Mutating an antibody against an integrase SAM-like domain

The starting design is an antibody Fv set against a largely helical target, the integrase SAM-like N-terminal domain-containing protein from Oscillospiraceae. All structures and binding effects described here are computed, not measured.

Target: MAIPELQEEFAQYLTANYNYSHPRHMASEVFYSYRHDIGIPFEEIFRSDTSMEHAKELLIQYFERIGRKSPKGHAQVHYNDWIRFKEFLEHKSSR

Starting design: VH: QVQLKQSDAELVKPGASVKISCKASGYTFTDHLIHWVKQKPEQGLDWIGYILPRSGTAKYNEKFKDKVTLTADKSSSTASMHLNSLTSEDSAVYFCKRPNQSGTYWGQGTTLTVSS VL: DILMTQSHKFMSTSVGDRVSITCKASQDVYNGVAWYQQKPGRSPKVLIYSASSRATGVPDRFTGSGSGTDFTLTISNVQSEDLTDYFCQQNFYETQTFGVGTKLELK

Here is the predicted structure of the unmutated complex.
Amino acid sequence: MAIPELQEEFAQYLTANYNYSHPRHMASEVFYSYRHDIGIPFEEIFRSDTSMEHAKELLIQYFERIGRKSPKGHAQVHYNDWIRFKEFLEHKSSR
Amino acid sequence: QVQLKQSDAELVKPGASVKISCKASGYTFTDHLIHWVKQKPEQGLDWIGYILPRSGTAKYNEKFKDKVTLTADKSSSTASMHLNSLTSEDSAVYFCKRPNQSGTYWGQGTTLTVSS
Amino acid sequence: DILMTQSHKFMSTSVGDRVSITCKASQDVYNGVAWYQQKPGRSPKVLIYSASSRATGVPDRFTGSGSGTDFTLTISNVQSEDLTDYFCQQNFYETQTFGVGTKLELK
């Protein structure tokens, strides 16, 4: 499936099951945000729980480096979004 | 016209097991999560977990993972919660709920009383 | 786990008044807070989600505010049907947690 189609499906899943103010923006951030800044490709983030924890740690370091307020909290927001994406992939499963 | 209809109140003995059911109607059962919540008087609400009805995958609050098993039957559009090894601490009202885009649909609640 | 503290178990008010119910999170939950109303013997009903967004069909007199750790549900022009229980909930973290509730009573 093409990434724009998967992104739209994820946004629809978030809309159906959660009350995020900006579900399409959230979906976009999962697919595109911070890859360059932390040096991890999209697929690597989701390889394992350890990979996601590692990516979160790199985000914390990046946010500290640029002086972002509450770097751990901001990184946790993205980590939560990654959890929702993994949940969405399981939802799509036809087991 | 979304509706979640829960099974009737249960009175059970300590050590037994019980299944509480939640029959969904008025929407596509496999498109939405079903969450479960425990309410004891004056102790508020505890989130138990959720199930993804399409895949049957469940996620649990750690404090309930050894007490609760969540299942979903797609053919009957019914989510179920199985509680094992019952004690008086399990006496509560249990709710199923379906999230949505600006509100939440709740079952009517099922009262479980564990009494010796 | 994130503790959600509602500092007042009971609050007294009069019909027509403005009342504010507070909830404090033990750590930053950003805007991941919902407010529920529950009448005796009934299921909870969501009033506010995402800290400040009113759920469908909820009257304008209910407003939510706050972010981070301090959250408020404000009821303006209190009606007699509003004299019931209110809970906050954080759903920012995976394990959702609830406040123990505040009962709004007639003064």
């Amino acid at each position: 499936m093409a990434i724009p189609e998967l992104q739209e499906e994820f946004a629809q899943y978030l809309t159906a099951n959660y009350n995020y103010s900006h579900p399409r923006h959230m979906a976009s951030e999962v697919f595109y945000s911070y890859r360059h800044d932390i040096g991890i490709p999209f697929e690597e983030i989701f390889r394992s729980d350890t990979s996601m924890e590692h990516a979160k740690e790199l985000l914390i370091q990046y946010f500290e480096r640029i002086g972002r307020k509450s770097p751990k909290g901001h990184a946790q927001v993205h980590y939560n979004d990654w959890i929702r994406f993994k949940e969405f992939l399981e939802h799509k499963s036809s087991r | 016209q979304v509706q979640l209809k829960q099974s009737d109140a249960e009175l059970v003995k300590p050590g037994a097991s019980v299944k509480i059911s939640c029959k969904a109607s008025g929407y596509t059962f496999t498109d939405h999560l079903i969450h479960w919540v425990k309410q004891k008087p004056e102790q508020g609400l505890d989130w138990i977990g959720y199930i993804l009805p399409r895949s049957g995958t469940a996620k649990y609050n750690e404090k309930f993972k050894d007490k609760v098993t969540l299942t979903a039957d797609k053919s009957s559009s019914t989510a179920s919660m199985h509680l094992n090894s019952l004690t008086s601490e399990d006496s509560a009202v249990y709710f199923c709920k379906r999230p949505n885009q600006s509100g939440t649909y709740w079952g009517q609640g099922t009262t479980l009383t564990v009494s010796s | 786990d994130i503790l959600m503290t509602q500092s007042h178990k009971f609050m007294s008010t009069s019909v027509g008044d403005r009342v504010s119910i507070t909830c404090k999170a033990s750590q930053d939950v950003y805007n991941g807070v919902a407010w529920y109303q529950q009448k005796p013997g009934r299921s909870p009903k969501v009033l506010i989600y995402s800290a400040s967004s009113r759920a469908t069909g909820v009257p304008d007199r209910f407003t939510g505010s706050g972010s981070g750790t301090d959250f408020t549900l404000t009821i303006s022009n209190v009606q007699s049907e509003d004299l019931t229980d209110y809970f906050c909930q954080q759903n920012f973290y995976e394990t959702q947690t609830f406040g123990v509730g505040t009962k709004l009573e007639l003064k």

Numbering runs sequentially along each chain. Antibody residues are marked heavy or light, and unmarked residues are the target's. Heavy His32 and Leu33 meet the stretch from Ala16 to Tyr18, while CDR-H2 lies against Glu87, Glu90 and His91. Light Tyr30, Phe92 and Tyr93 cover the helix from Gly73 to Asn80.

1. Heavy Ser55 rests against Ser93, and heavy Thr57 hydrogen-bonds to Glu90. What do heavy Ser55Leu and Thr57His do? They are predicted to weaken binding greatly, and no reliable pose emerges. Two larger side chains may crowd this part of CDR-H2.

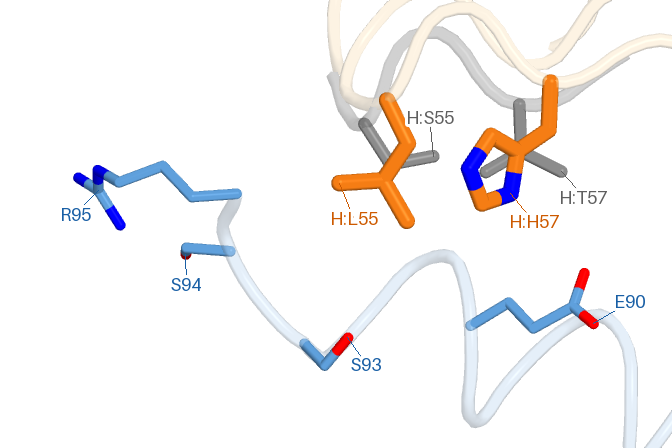
Heavy Ser55Leu and Thr57His near Glu90 and Ser93, with old side chains gray, new ones orange and target residues blue. Only one of the repeated predictions is pictured each time, with dashes for its possible hydrogen bonds; some don't hold up in repeat predictions, and the text doesn't count them.

2. What if heavy Ser55Gln changes that Ser93 contact, alongside heavy Ser102Ala at a position with no steady partner? The predicted effect is negative. The glutamine hydrogen-bonds to the backbone of Glu90, His91 and Ser93, but heavy Leu52 and Arg54 stop packing against His91. The new bonds may come at the cost of a snug fit.

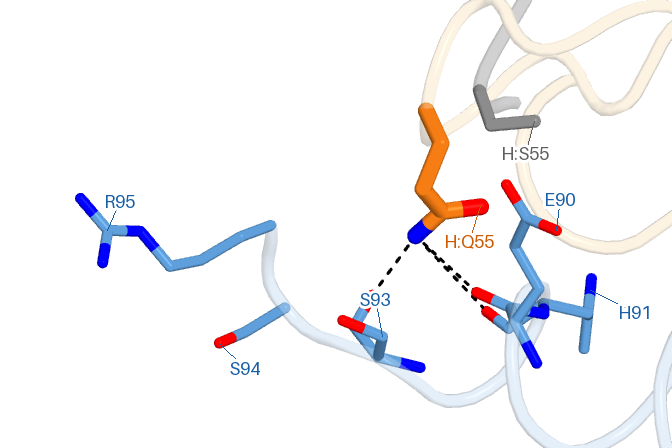
Heavy Ser55Gln with Glu90, His91, Ser93 and Arg95.

3. How does heavy Ser55Tyr fare at the same spot, paired with heavy Gly103Glu, whose glycine has no lasting contact? This is a much poorer predicted binder, with no dependable pose. Every enlargement of heavy 55 has lost ground, suggesting limited room, though each came with a second mutation.

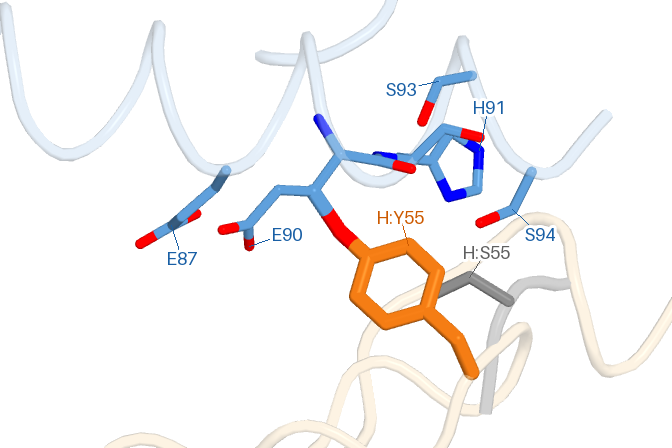
Heavy Ser55Tyr with Glu90, His91 and Ser93.

4. Heavy Leu33 packs against Asn17 and Tyr18, and light Tyr30 hydrogen-bonds to the Gly73 backbone. What follows from heavy Leu33Asn and light Tyr30Asp? Predicted binding diminishes sharply, and the complex cannot be placed with confidence. Smaller polar groups probably give up useful packing surface.

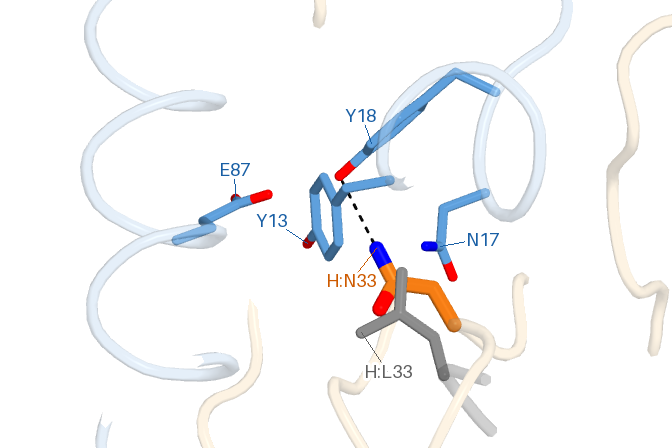
Heavy Leu33Asn with Asn17, Tyr18 and Glu87.

5. Heavy Asp31 grazes Asn17 and His91, and light Glu94 brushes Ile83. What about heavy Asp31Ile with light Glu94Tyr? The pair is predicted to be tolerated, without gain, so the starting design remains the current lead. The isoleucine's backbone bonds to Asn17, while the tyrosine finds no steady partner. Glu90 trades heavy Thr57 for a salt bridge with heavy Lys59, perhaps an even exchange.

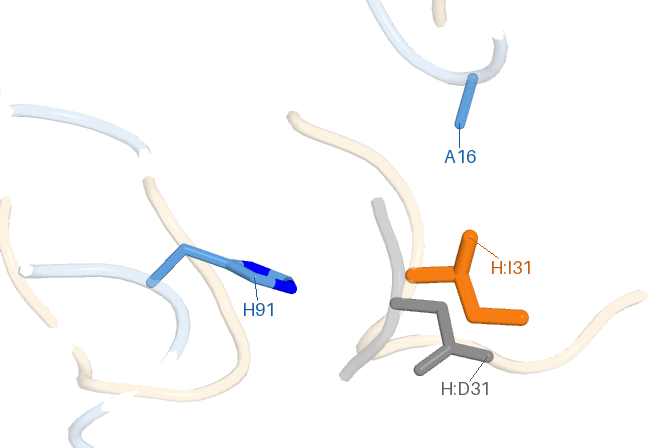
Heavy Asp31Ile with Ala16 and His91.

6. Heavy Thr57 bonds to Glu90, whereas light Gly32 makes no steady contact. What happens with heavy Thr57Ser and light Gly32Tyr? They are predicted to strengthen binding, and both enter the current lead. The serine only skims Glu90, but the tyrosine packs against Tyr20, and heavy Asn100 and Gln101 gain backbone bonds to Asn19 and Thr15. The added ring may help seat this target loop, though neither mutation is tested alone.

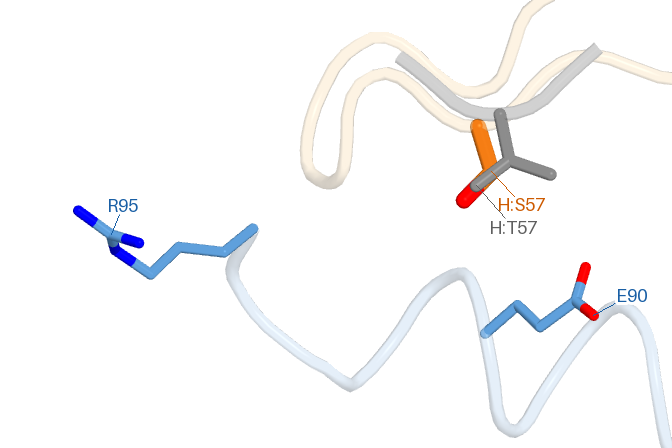
Heavy Thr57Ser with Glu90 and Arg95.

7. Heavy Gln101 now hydrogen-bonds to Thr15, Tyr18, Asn19 and Tyr20, while heavy Asp31 remains marginal. How do heavy Asp31Val and Gln101Lys compare? They are predicted to diminish binding. The valine's backbone bonds to Asn17, but the lysine makes only glancing contacts, and neighboring CDR-H3 bonds to Asn19 disappear. Since a similar change at heavy 31 was part of a neutral pair in step 5, losing the glutamine is the likelier cause.

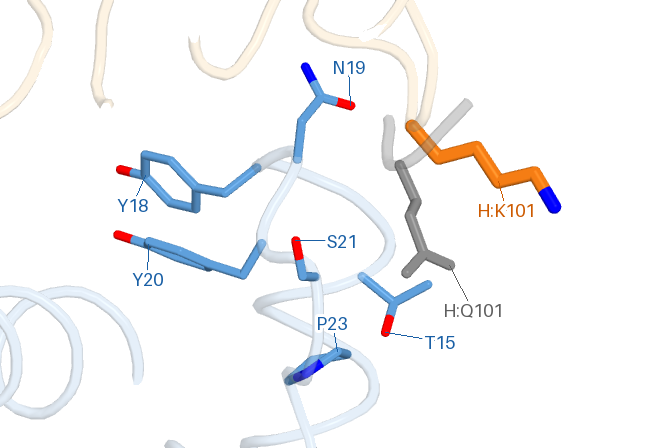
Heavy Gln101Lys with Thr15, Tyr18, Asn19 and Tyr20.

8. Heavy Arg54 bonds to His91, and heavy Asn100 touches Ala16 and bonds to Asn19 through its backbone. What is the effect of heavy Arg54Lys and Asn100Leu? The predicted effect is positive, and both are carried forward. The lysine bonds to the His91 backbone and packs against His91 and Ser94, while heavy Ser55 gains a bond to Glu90. The leucine keeps a backbone bond to Asn19, which needs no polar side chain. A better-settled CDR-H2 may explain the gain.

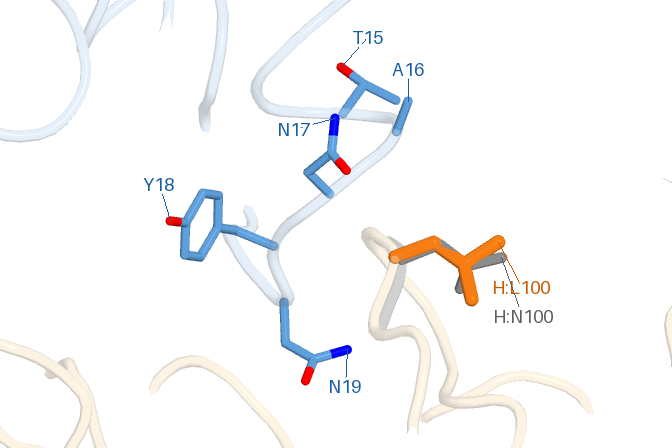
Heavy Asn100Leu with Ala16, Asn17 and Asn19.

9. Heavy Gln101 bonds along the stretch from Thr15 to Ser21, and light Asn91 lightly touches Tyr20. Where do heavy Gln101Phe and light Asn91Leu take the design? It becomes a far poorer predicted binder, lacking a credible pose. Phenylalanine cannot supply the glutamine's side-chain hydrogen bonds, and its bulk may displace the loop.

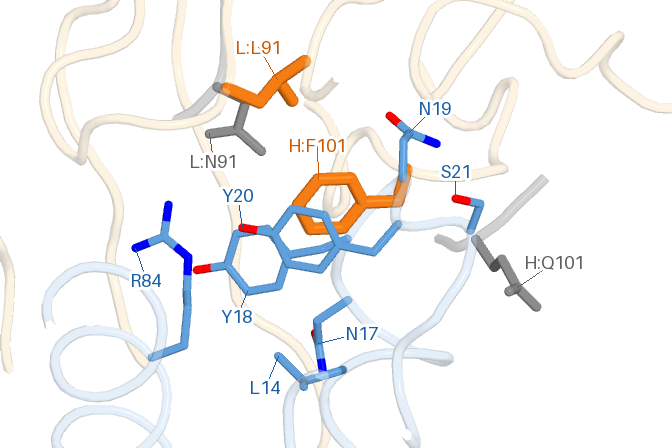
Heavy Gln101Phe and light Asn91Leu, laid onto the earlier pose, with Tyr18, Asn19, Tyr20 and Arg84.

10. Heavy Tyr50 packs against and hydrogen-bonds to Glu87, and heavy Thr104 just reaches Asn19. What comes of heavy Tyr50Pro and Thr104Val? The pair is predicted to be advantageous and joins the current lead. The proline has no steady contact and the valine only grazes Asn19, so their own contacts do not explain it. However, light Tyr32 gains Met26, light Glu94 packs against Ile83, and the light Asn91 backbone bonds to Tyr20. Removing a bulky ring may let the light chain settle closer.

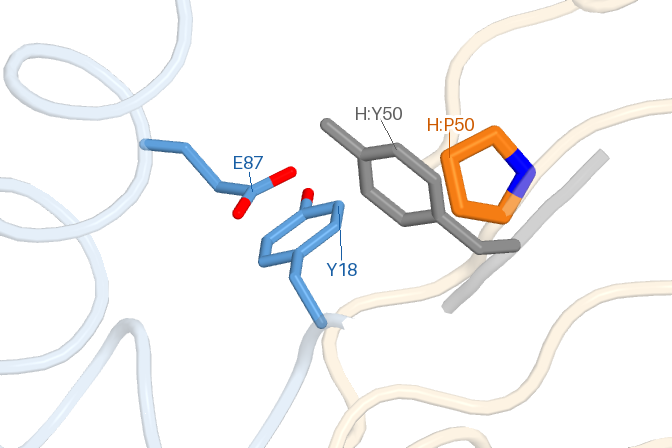
Heavy Tyr50Pro with Tyr18 and Glu87.

11. Heavy Lys54 bonds to the backbone of His91 and Ser94, while light Phe92 packs against Gln76, Val77 and Asn80. What do heavy Lys54Arg and light Phe92Trp bring? They are predicted to be very damaging. Neither new residue holds a steady contact, and the light chain's gains at Met26 and Tyr20 vanish. Earlier leads accommodated the arginine, so the larger tryptophan is the stronger suspect.

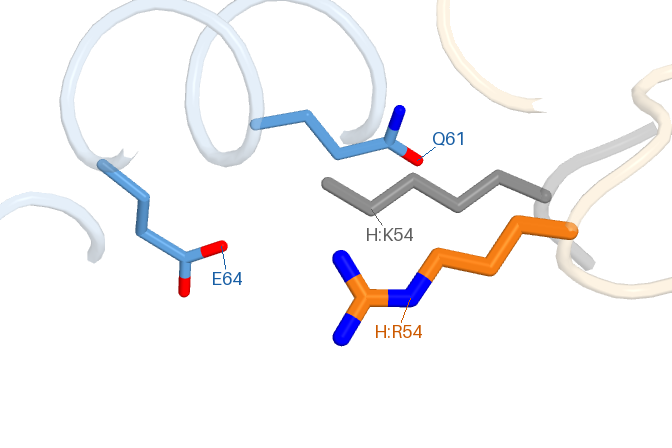
Heavy Lys54Arg, with the old binder laid onto the new pose, near Gln61 and Glu64.

12. Heavy Lys59 forms a salt bridge with Asp49, and light Phe92 covers Gln76, Val77 and Asn80. How do heavy Lys59Asn and light Phe92Leu perform? Binding is predicted to weaken. The asparagine loses the bridge, and the leucine packs only against Asn80. New light Asn91 contacts with Tyr20 and Arg84 apparently cannot offset the lost charge pair and ring surface.

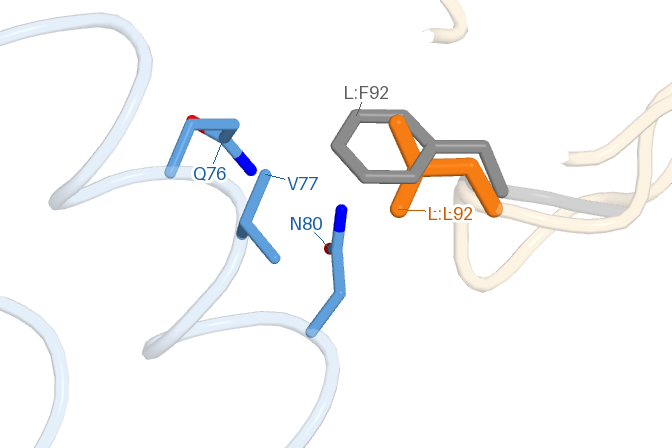
Light Phe92Leu with Gln76, Val77 and Asn80.

13. Heavy Leu33 packs against Asn17, Tyr18 and Glu87, and light Ser50 hydrogen-bonds to Ser21 and its backbone. What results from heavy Leu33Ile and light Ser50Glu? The predicted effect is strongly negative. The isoleucine keeps the same partners, while the glutamate packs against Tyr20 and Ser21 but retains only the backbone bond. Farther off, heavy Lys54 and Ser55 lose their hydrogen bonds, hinting that the whole antibody shifts.

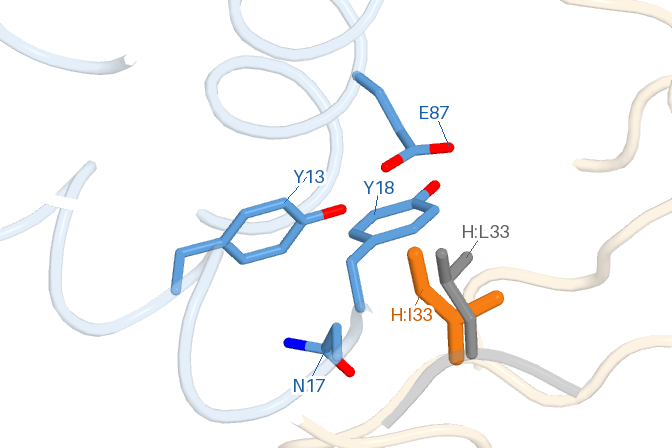
Heavy Leu33Ile with Asn17, Tyr18 and Glu87.

14. Heavy Ser57 now bonds to Glu90, as light Ser50 does to Ser21. What if they undergo heavy Ser57Pro and light Ser50Met? Predicted binding weakens greatly. Neither replacement keeps those bonds, though the methionine packs against Tyr20 and Ser21. Heavy Lys54 and Ser55 again lose theirs. Both this step and the previous one enlarge light 50, suggesting that it needs to stay small.

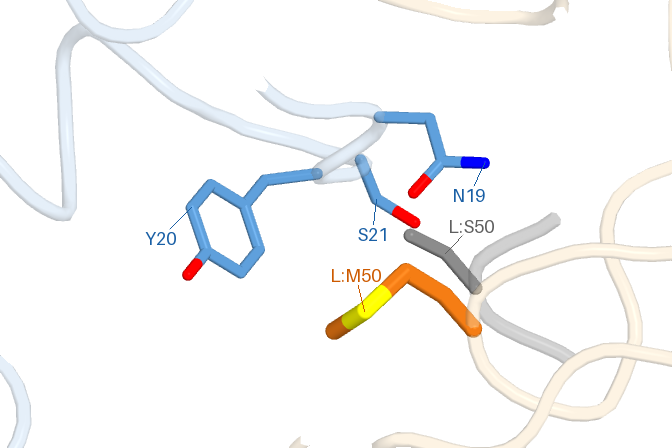
Light Ser50Met with Asn19, Tyr20 and Ser21.

15. Heavy Gln101 bonds from Thr15 to Tyr20, and light Phe92 lies on the helix around Val77. How does heavy Gln101Phe combine with light Phe92Tyr? The combination is predicted to be severely damaging, and no trustworthy pose forms. The echo of step 9 points to the heavy-chain phenylalanine, leaving the tyrosine's own effect uncertain.

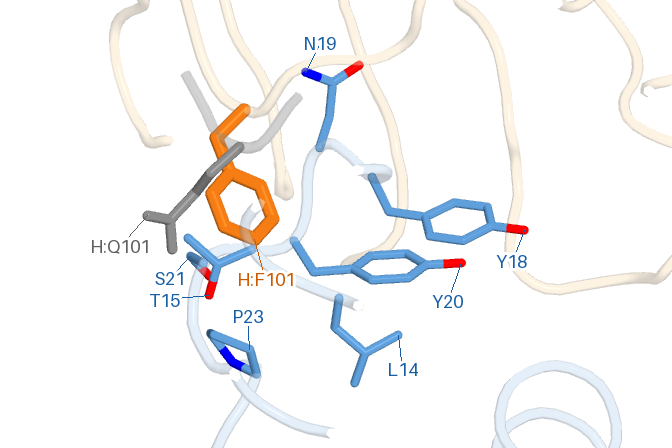
Heavy Gln101Phe, laid onto the earlier pose, with Thr15, Tyr18, Asn19 and Tyr20.

The best design comes from step 10. It carries heavy Tyr50Pro, Arg54Lys, Thr57Ser, Asn100Leu and Thr104Val, plus light Gly32Tyr. It is a far better predicted binder than the start, with a confidently modelled interface.

Final design: VH: QVQLKQSDAELVKPGASVKISCKASGYTFTDHLIHWVKQKPEQGLDWIGPILPKSGSAKYNEKFKDKVTLTADKSSSTASMHLNSLTSEDSAVYFCKRPLQSGVYWGQGTTLTVSS VL: DILMTQSHKFMSTSVGDRVSITCKASQDVYNYVAWYQQKPGRSPKVLIYSASSRATGVPDRFTGSGSGTDFTLTISNVQSEDLTDYFCQQNFYETQTFGVGTKLELK

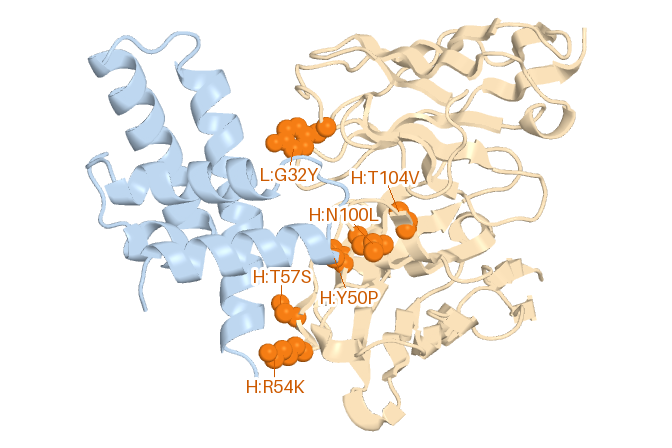
The final complex, with the target pale blue, the binder pale orange and side chains that differ from the start as orange spheres.

What does this target want? Although every mutation was tested in a pair, the predictions favor a consistent pattern. Along Thr15 to Ser21, they favor hydrogen bonds from the CDR-H3 backbone, glutamine at heavy 101 and a small hydroxyl at light 50, with packing from heavy Leu33 and an aromatic ring at light 32. The helix around Val77 suits light Phe92, flanked by light Tyr30 and Tyr93. Glu90 suits serines at heavy 55 and 57, while lysines at heavy 54 and 59 reach the His91 backbone and Asp49.

The predictions argue against adding bulk at heavy 55 or light 50, replacing heavy Gln101 with lysine or phenylalanine, and trading light Phe92 for tryptophan or leucine. They also disfavor swapping heavy Leu33 and light Tyr30 together for small polar residues.